Client: The target is acyl carrier protein from Actinomycetes, with this sequence: MSQHTQIALDKEELRSLIADVLELDVEEITDEADFAQDLDVDSLMALTIVVRLEKRYGVKLKEGDLKQVSSLDQVLQLLTDKRGAQAAS

The starting nanobody is: DVQLVESGGGLVQAGGSLRLSCAASGFTIFFAMLYWGRQAPGKGREWVSGILSFWDRTYYADSVKGRFTISRDNAKNTLYLQMNNLKPEDTALYYCARGKNFRTDPDYWGQGTQVTVSS

Predicted starting complex, target first:
């Protein structure tokens, strides 16, 4: 259990990355804010977030993963799961 | 060019079922906000059901919740509406439409397919 703490992601780095893509201030992106409904993010901007996440964090996101690109908390959980699976190998 | 082609309408008795299809071309439905609308004779257009394919989210008007199911097949670039327990008041021209967001203002819509529910 404790052997996986080293792969935890920095939430504030992730917030800044998402804010940069969306051209918003980091304060506008609360942990639970919904990208589509609260921040008016369309699918092309959401795909841009996906590309930046894959590049920055070295993960591959499949079509089934994309629905979790919906809020800061959801993205953090998704990345945590992906990084945790890699470390367990 | 963008094209939306509806099919699957027809005459059905109350309590029956129909499945509508909307074949899309000229764009990929995965990146679009798509919805079904309907227009009954002498009435305005009514939003029925929508889908945000990227987030796999579905939405329904209160009048159809529990009876209609929207779905899509991204590989076939096709939107579906399964309509169960049909009522005479469901009689309308059903059309699919593409919007900019999950709300309502479509930038394109099809010619529609007629659904007629007899009592």
């Amino acid at each position: 259990m404790s052997q996986h703490t080293q792969i935890a992601l920095d939430k504030e780095e992730l917030r800044s990355l998402i804010a940069d893509v969306l051209e918003l201030d980091v304060e506008e992106i609360t942990d639970e804010a919904d990208f589509a409904q609260d921040l008016d993010v369309d699918s092309l901007m959401a795909l841009t977030i996906v590309v930046r996440l894959e590049k920055r964090y070295g993960v591959k996101l499949k079509e089934g993963d994309l629905k979790q690109v919906s809020s800061l908390d959801q993205v953090l959980q998704l990345l945590t799961d992906k990084r945790g699976a890699q470390a367990a190998s | 060019d963008v094209q939306l082609v509806e099919s699957g309408g027809g005459l059905v008795q109350a309590g029956g079922s129909l499945r509508l299809s909307c074949a899309a071309s000229g764009f990929t439905i995965f990146f679009a906000m798509l919805y079904w609308g309907r227009q009954a004779p002498g009435k305005g257009r009514e939003w029925v059901s929508g889908i945000l394919s990227f987030w796999d989210r579905t939405y329904y008007a209160d009048s159809v919740k529990g009876r209609f199911t929207i779905s899509r097949d991204n590989a076939k670039n096709t939107l579906y509406l399964q309509m169960n327990n049909l009522k005479p008041e469901d009689t309308a021209l059903y059309y699919c439409a593409r919007g900019k967001n999950f709300r309502t203002d479509p930038d394109y819509w099809g010619q529609g397919t007629q659904v007629t529910v007899s009592s």

Consultant: All structures and binding outcomes here are computed rather than measured.

Client: Numbering each chain sequentially, what does Phe54→Leu do in the binder's CDR2?

Consultant: Predicted affinity falls. Phe54 rests against the target's Ser43, Ala46 and Leu66, and with leucine the binder has no reliable placement. Leucine is also hydrophobic, so the size or flatness of the ring probably matters.

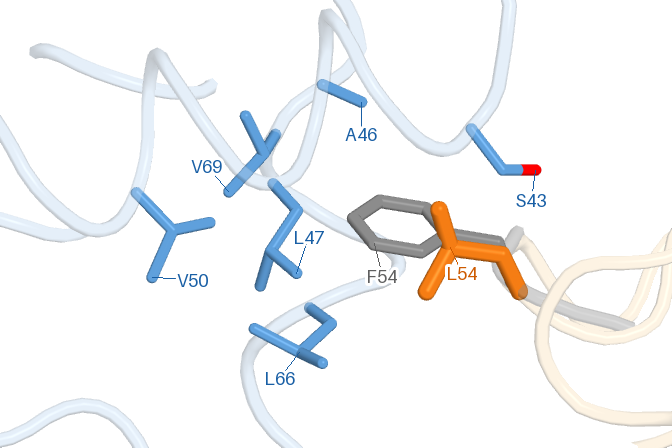
Phe54→Leu overlaid on the earlier pose, with the old side chain gray, the new one orange and target residues, including Ser43, Ala46 and Leu66, blue. These views use one predicted model apiece and draw its polar contacts as dashes; only those that persist from model to model count as bonds in the text.

Client: And Trp55→Met, next door?

Consultant: It comes out behind in the prediction. Trp55 touches the target's Ala36, Asp42, Ser43, Ala46, Lys67 and Ser70, and hydrogen-bonds to its Val69 backbone. The new pose is uncertain, but methionine offers neither a broad ring nor a side-chain hydrogen-bond donor.

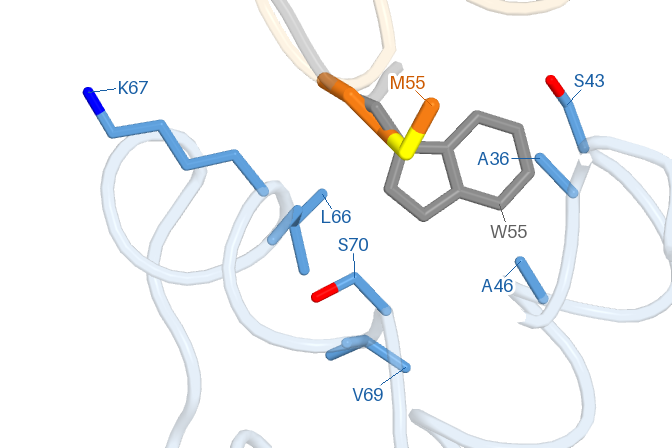
Trp55→Met on the earlier pose, near target Ala36, Lys67 and Val69.

Client: What about Asp56→Ser + Phe102→Ile, in CDR2 and CDR3?

Consultant: The pair is predicted to diminish binding. Asp56 only grazes target Lys67, as Phe102 does target Ala36 and Gln37. Such light contacts don't explain why the design loses a clear pose, and neither mutation can be blamed alone.

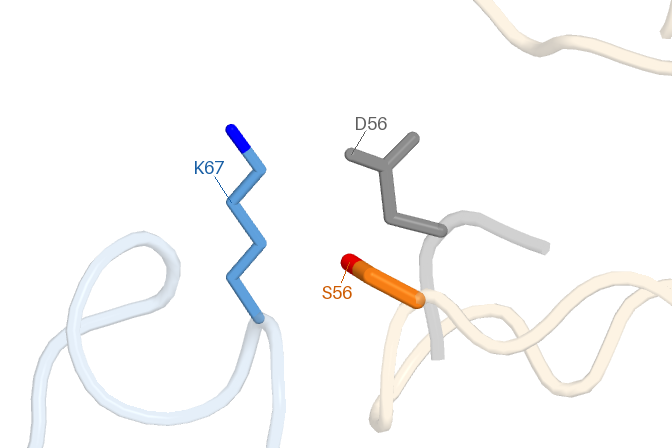
Asp56→Ser beside target Lys67.

Client: How does Tyr59→Ala fare in CDR2?

Consultant: Predicted affinity is lower. Tyr59 hydrogen-bonds to target Gln37, which alanine's methyl group cannot do. Losing that link may be why the binder's position becomes uncertain.

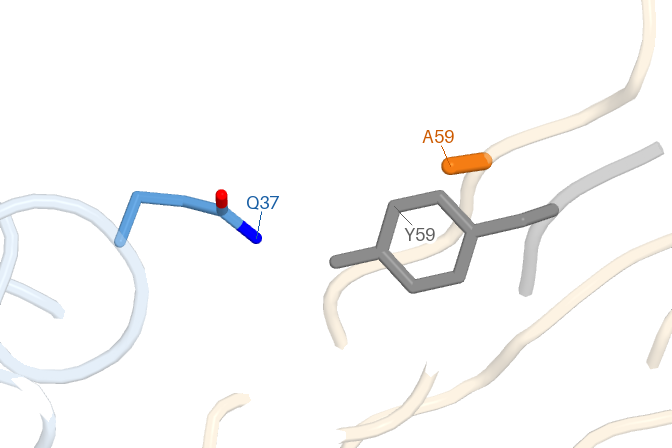
Tyr59→Ala beside target Gln37.

Client: What happens with Trp55→Tyr?

Consultant: It is predicted to destabilize the complex, and no dependable pose emerges. Tyrosine is aromatic and can donate a hydrogen bond, but its shape may prevent it from covering tryptophan's patch while reaching the target's Val69 backbone.

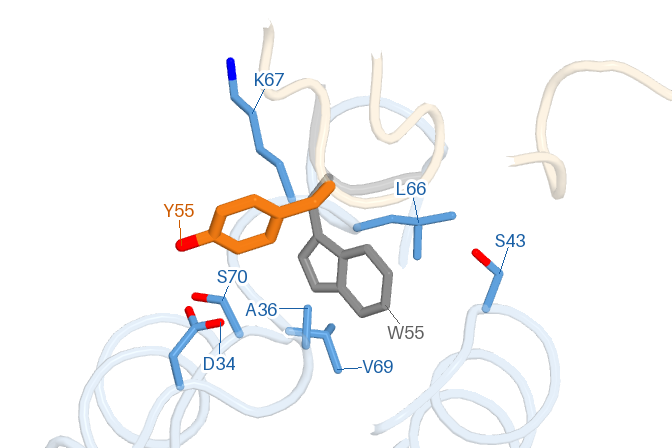
Trp55→Tyr on the earlier pose, near target Ala36, Val69 and Ser70.

Client: And Phe54→Trp + Tyr59→Leu?

Consultant: This design comes out behind in the prediction, with its placement unresolved. Tryptophan might crowd target Ser43, Ala46 and Leu66, while leucine cannot keep the hydrogen bond to target Gln37. Either or both could be responsible.

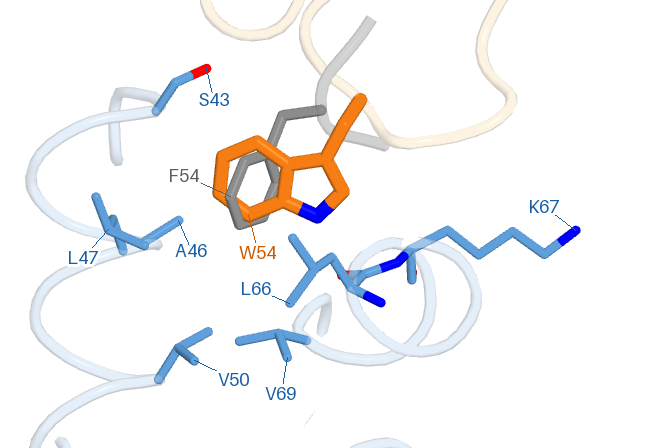
Phe54→Trp on the earlier pose, near target Ser43, Ala46 and Leu66.

Client: What does Asp56→Trp do?

Consultant: Predicted affinity falls. A small acid that skims target Lys67 becomes a bulky aromatic, and there is no trustworthy pose to show what it touches. The contacts leave the cause open.

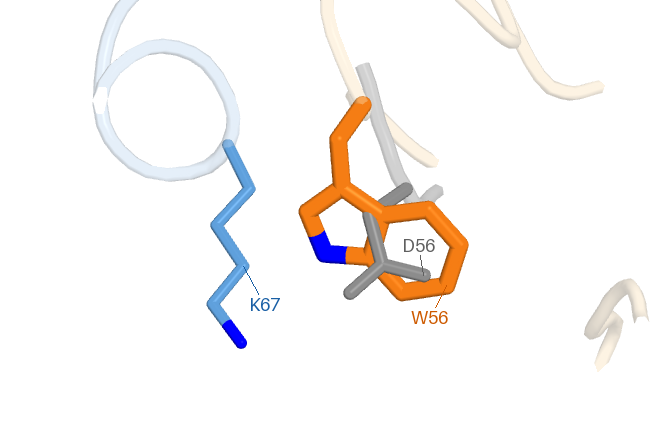
Asp56→Trp beside target Lys67.

Client: How about Trp55→Leu?

Consultant: It is predicted to diminish binding. The new arrangement is unclear, but leucine has less surface than tryptophan and no side-chain donor for the target's Val69 backbone. Hydrophobicity alone seems insufficient here.

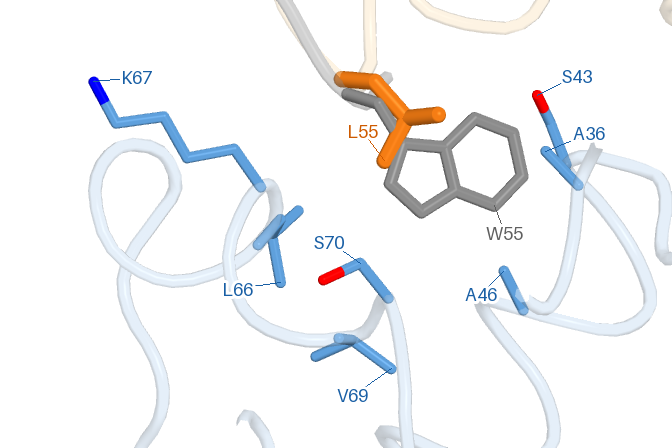
Trp55→Leu on the earlier pose, near target Ala36, Ala46 and Val69.

Client: And Asp56→Lys?

Consultant: Predicted affinity is lower, with no settled pose, so the starting design remains the incumbent. Lysine could repel target Lys67, but that wouldn't explain the tryptophan result. Aspartate may instead supply a weak attraction or support the loop's shape.

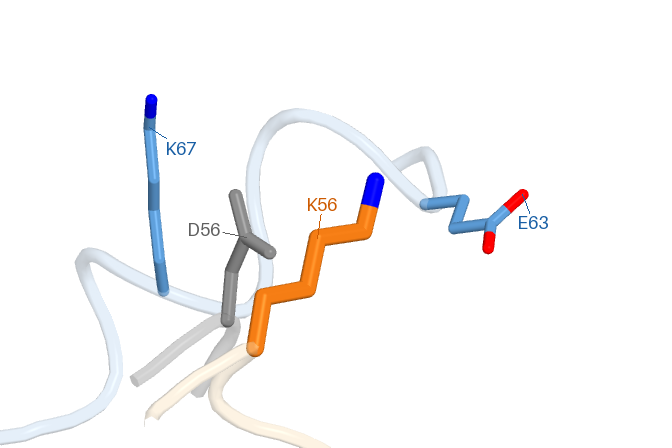
Asp56→Lys near target Glu63 and Lys67.

Client: What comes of Lys100→Arg + Asn101→Ser in CDR3?

Consultant: Predicted affinity rises sharply, making this the incumbent. Neither old residue has a steady contact with the target. Now Arg100 forms a salt bridge with target Asp42, while Ser101 hydrogen-bonds to target Asp40 and lies against both aspartates. The binder's Arg103 also meets Asp40, adding a hydrogen bond from its own backbone, and binder Phe31 gains contact with target Leu44.

A positive guanidinium group and a small hydroxyl both suit an acidic loop, and together they appear to bring CDR3 into the interface. Their separate shares are unknown.

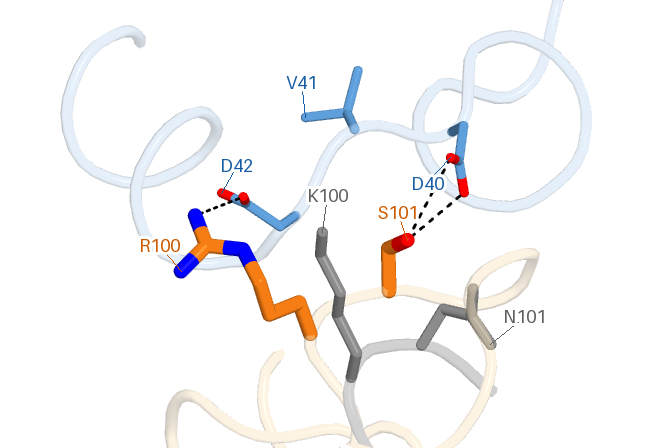
Lys100→Arg + Asn101→Ser beside target Asp40, Val41 and Asp42.

Client: Starting from that design, what does Phe31→Asn do in CDR1?

Consultant: It is predicted to destabilize the complex severely. Phe31 lies on the target's helical Ser43, Leu44 and Leu47, and with asparagine the binder has no convincing placement. A small polar amide is probably a poor cover for those leucines.

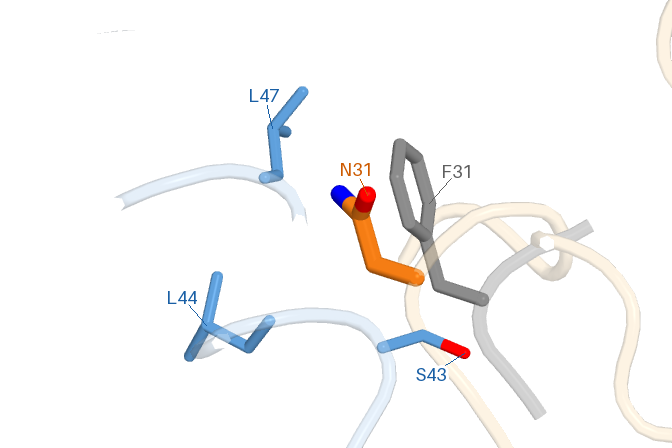
Phe31→Asn beside target Ser43, Leu44 and Leu47.

Client: And Phe54→Val?

Consultant: It comes out far behind in the prediction. Valine keeps target Ser43 but trades Ala46 and Leu66 for Leu47, and the binder shifts. Its Phe30 leaves target Leu66, and its Phe31 stops packing against target Ser43 and Leu44.

New contacts appear, from binder Met33 to target Asp42 and binder Leu52 to target Ala46, along with a hydrogen bond between the Phe31 backbone and Ser43. They evidently don't compensate, which suggests that the ring at 54 helps position CDR1 too.

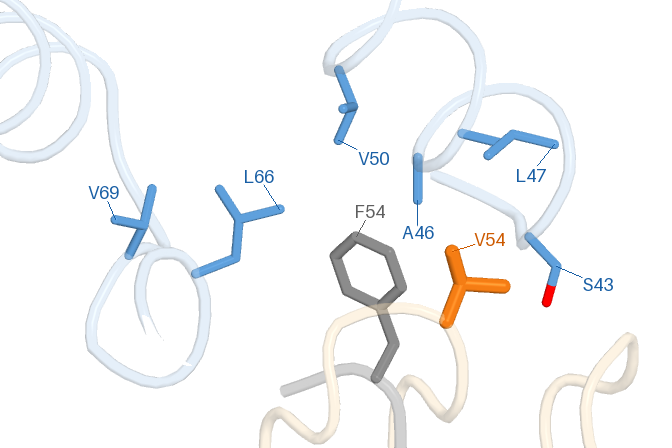
Phe54→Val near target Ser43, Ala46, Leu47 and Leu66.

Client: What about Thr104→Ser in CDR3?

Consultant: Predicted affinity is higher, and this becomes the incumbent. Both residues only brush target Asp40, but binder Arg100 now nestles against its salt-bridge partner, target Asp42. Removing a methyl group may let the loop settle closer.

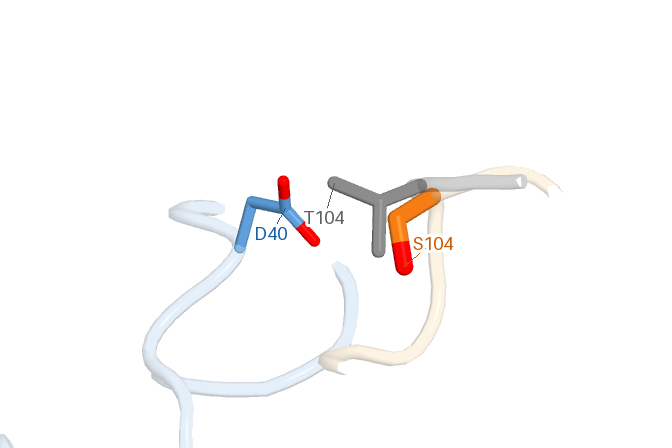
Thr104→Ser beside target Asp40.

Client: How does Arg57→His + Ser101→Phe fare, across CDR2 and CDR3?

Consultant: Predicted affinity falls steeply. In the incumbent, Arg57 makes a salt bridge with target Asp34 and a hydrogen bond to target Gln37, while Ser101 bonds to target Asp40. Histidine is shorter and mostly neutral, and phenylalanine brings nonpolar bulk to an acidic loop. Either could account for the lack of a credible pose.

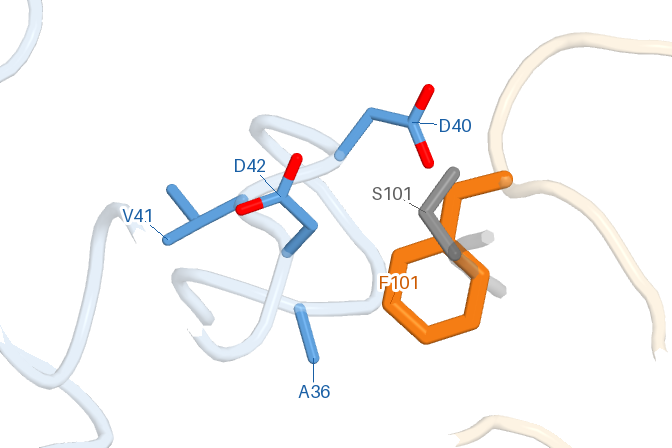
Ser101→Phe on the earlier pose, near target Asp40, Val41 and Asp42.

Client: And Arg57→Asn + Ser101→Lys?

Consultant: The pair is predicted to diminish binding greatly, leaving the pose undetermined. Asparagine cannot form the salt bridge with target Asp34. Lysine complements the charge of target Asp40 and Asp42, but may be too long for serine's place. Again, the effects can't be separated.

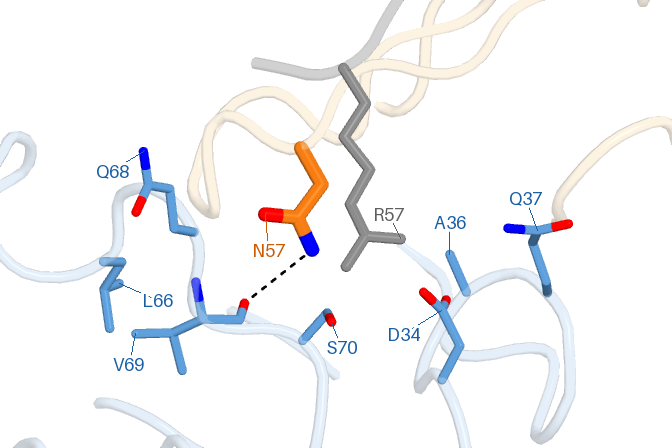
Arg57→Asn near target Asp34, Ala36 and Gln37.

Client: What does Trp55→Leu do on the present incumbent?

Consultant: Predicted affinity is far lower, and the binder cannot be placed reliably. The added CDR3 contacts apparently don't replace tryptophan's broad packing and its bond to the target's Val69 backbone.

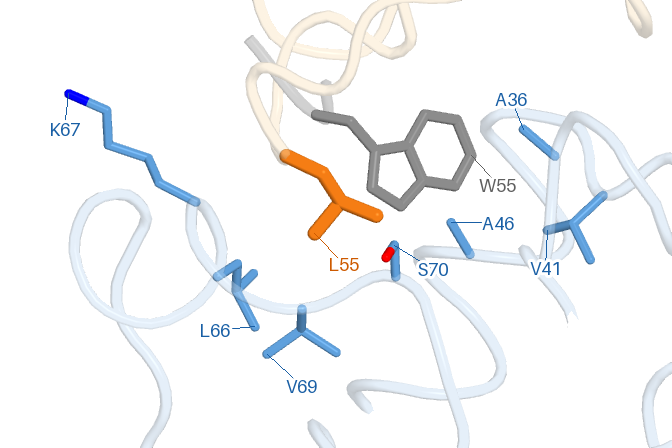
Trp55→Leu near target Ala36, Val41 and Val69.

Client: How about Phe54→Met?

Consultant: It comes out behind in the prediction. Methionine keeps target Ser43 and Leu66 but loses Ala46, while the backbone of binder Phe102 gains a hydrogen bond to target Asp40. The setback is smaller than valine's, perhaps because a longer chain mimics more of the ring's reach.

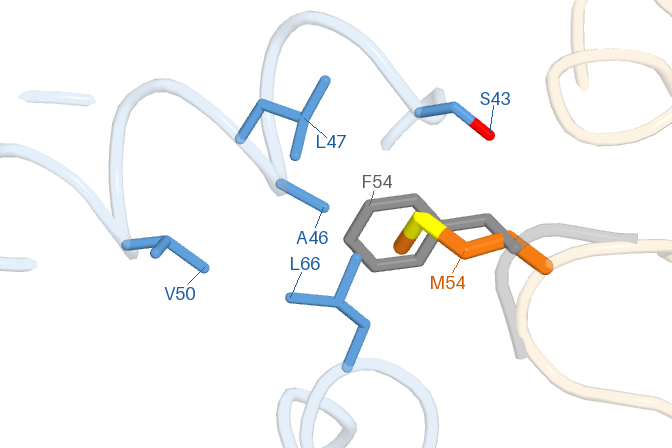
Phe54→Met near target Ser43, Ala46 and Leu66.

Client: And Leu34→Met, in the binder's CDR1?

Consultant: It is predicted to stabilize the complex and is kept. Neither residue touches the target consistently, so contacts don't explain the gain. An effect on the nanobody's internal packing is possible.

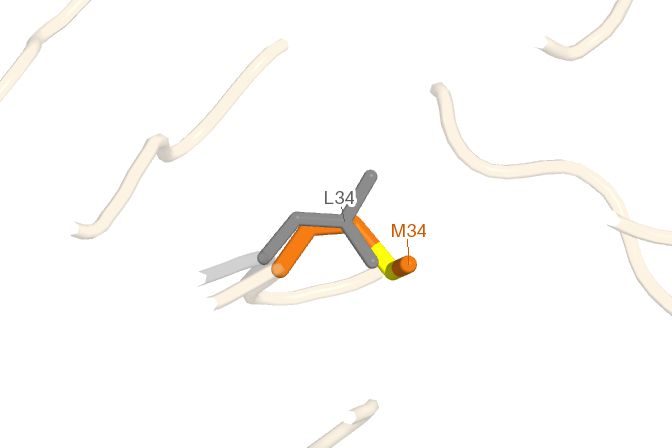
Leu34→Met, with no target residue close enough to draw.

Client: Which design is best overall?

Consultant: The one carrying Leu34→Met + Lys100→Arg + Asn101→Ser + Thr104→Ser. Its predicted affinity is far higher than the starting design's, and its interface is modelled with confidence. Its sequence is: DVQLVESGGGLVQAGGSLRLSCAASGFTIFFAMMYWGRQAPGKGREWVSGILSFWDRTYYADSVKGRFTISRDNAKNTLYLQMNNLKPEDTALYYCARGRSFRSDPDYWGQGTQVTVSS

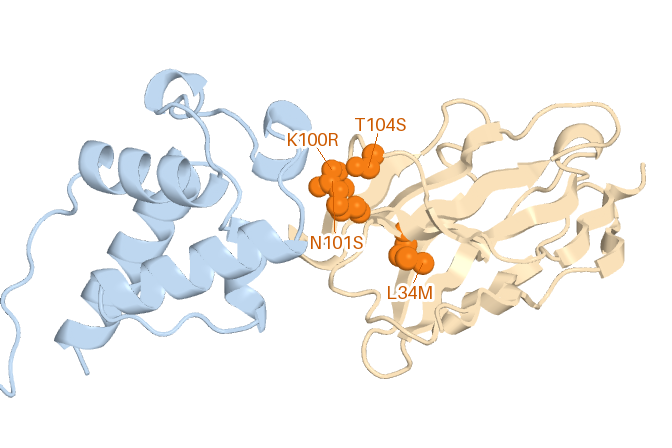
The whole final complex, with the target pale blue, the binder pale orange and the side chains that differ from the start as orange spheres.

Client: So what does this target want from a binder?

Consultant: The predictions favor aromatic rings against its helical surface: binder Phe31 on target Ser43, Leu44 and Leu47, and binder Phe54 on target Ser43, Ala46, Leu47 and Leu66. Binder Phe30 adds contact with target Glu63 and Leu66. At 55 they favor tryptophan, which combines wide coverage with a hydrogen bond to the target's Val69 backbone.

Along the target's acidic stretch, they favor positive charges and hydrogen-bond donors. Binder Arg57 pairs with target Asp34, Arg100 with target Asp42, Tyr59 with target Gln37, and the small Ser101 with target Asp40. Binder Phe102 leans on target Gln37, and binder Arg103 bonds to the target backbone at Gln37 and Asp38. The binder's Ser104 and Met34 seem to help indirectly.

The predictions argue against smaller or nonaromatic side chains at binder positions 31, 54 and 55, and against replacing Asp56 or trimming Tyr59. They also disfavor giving up Arg57 while enlarging residue 101, though that evidence comes only from paired mutations.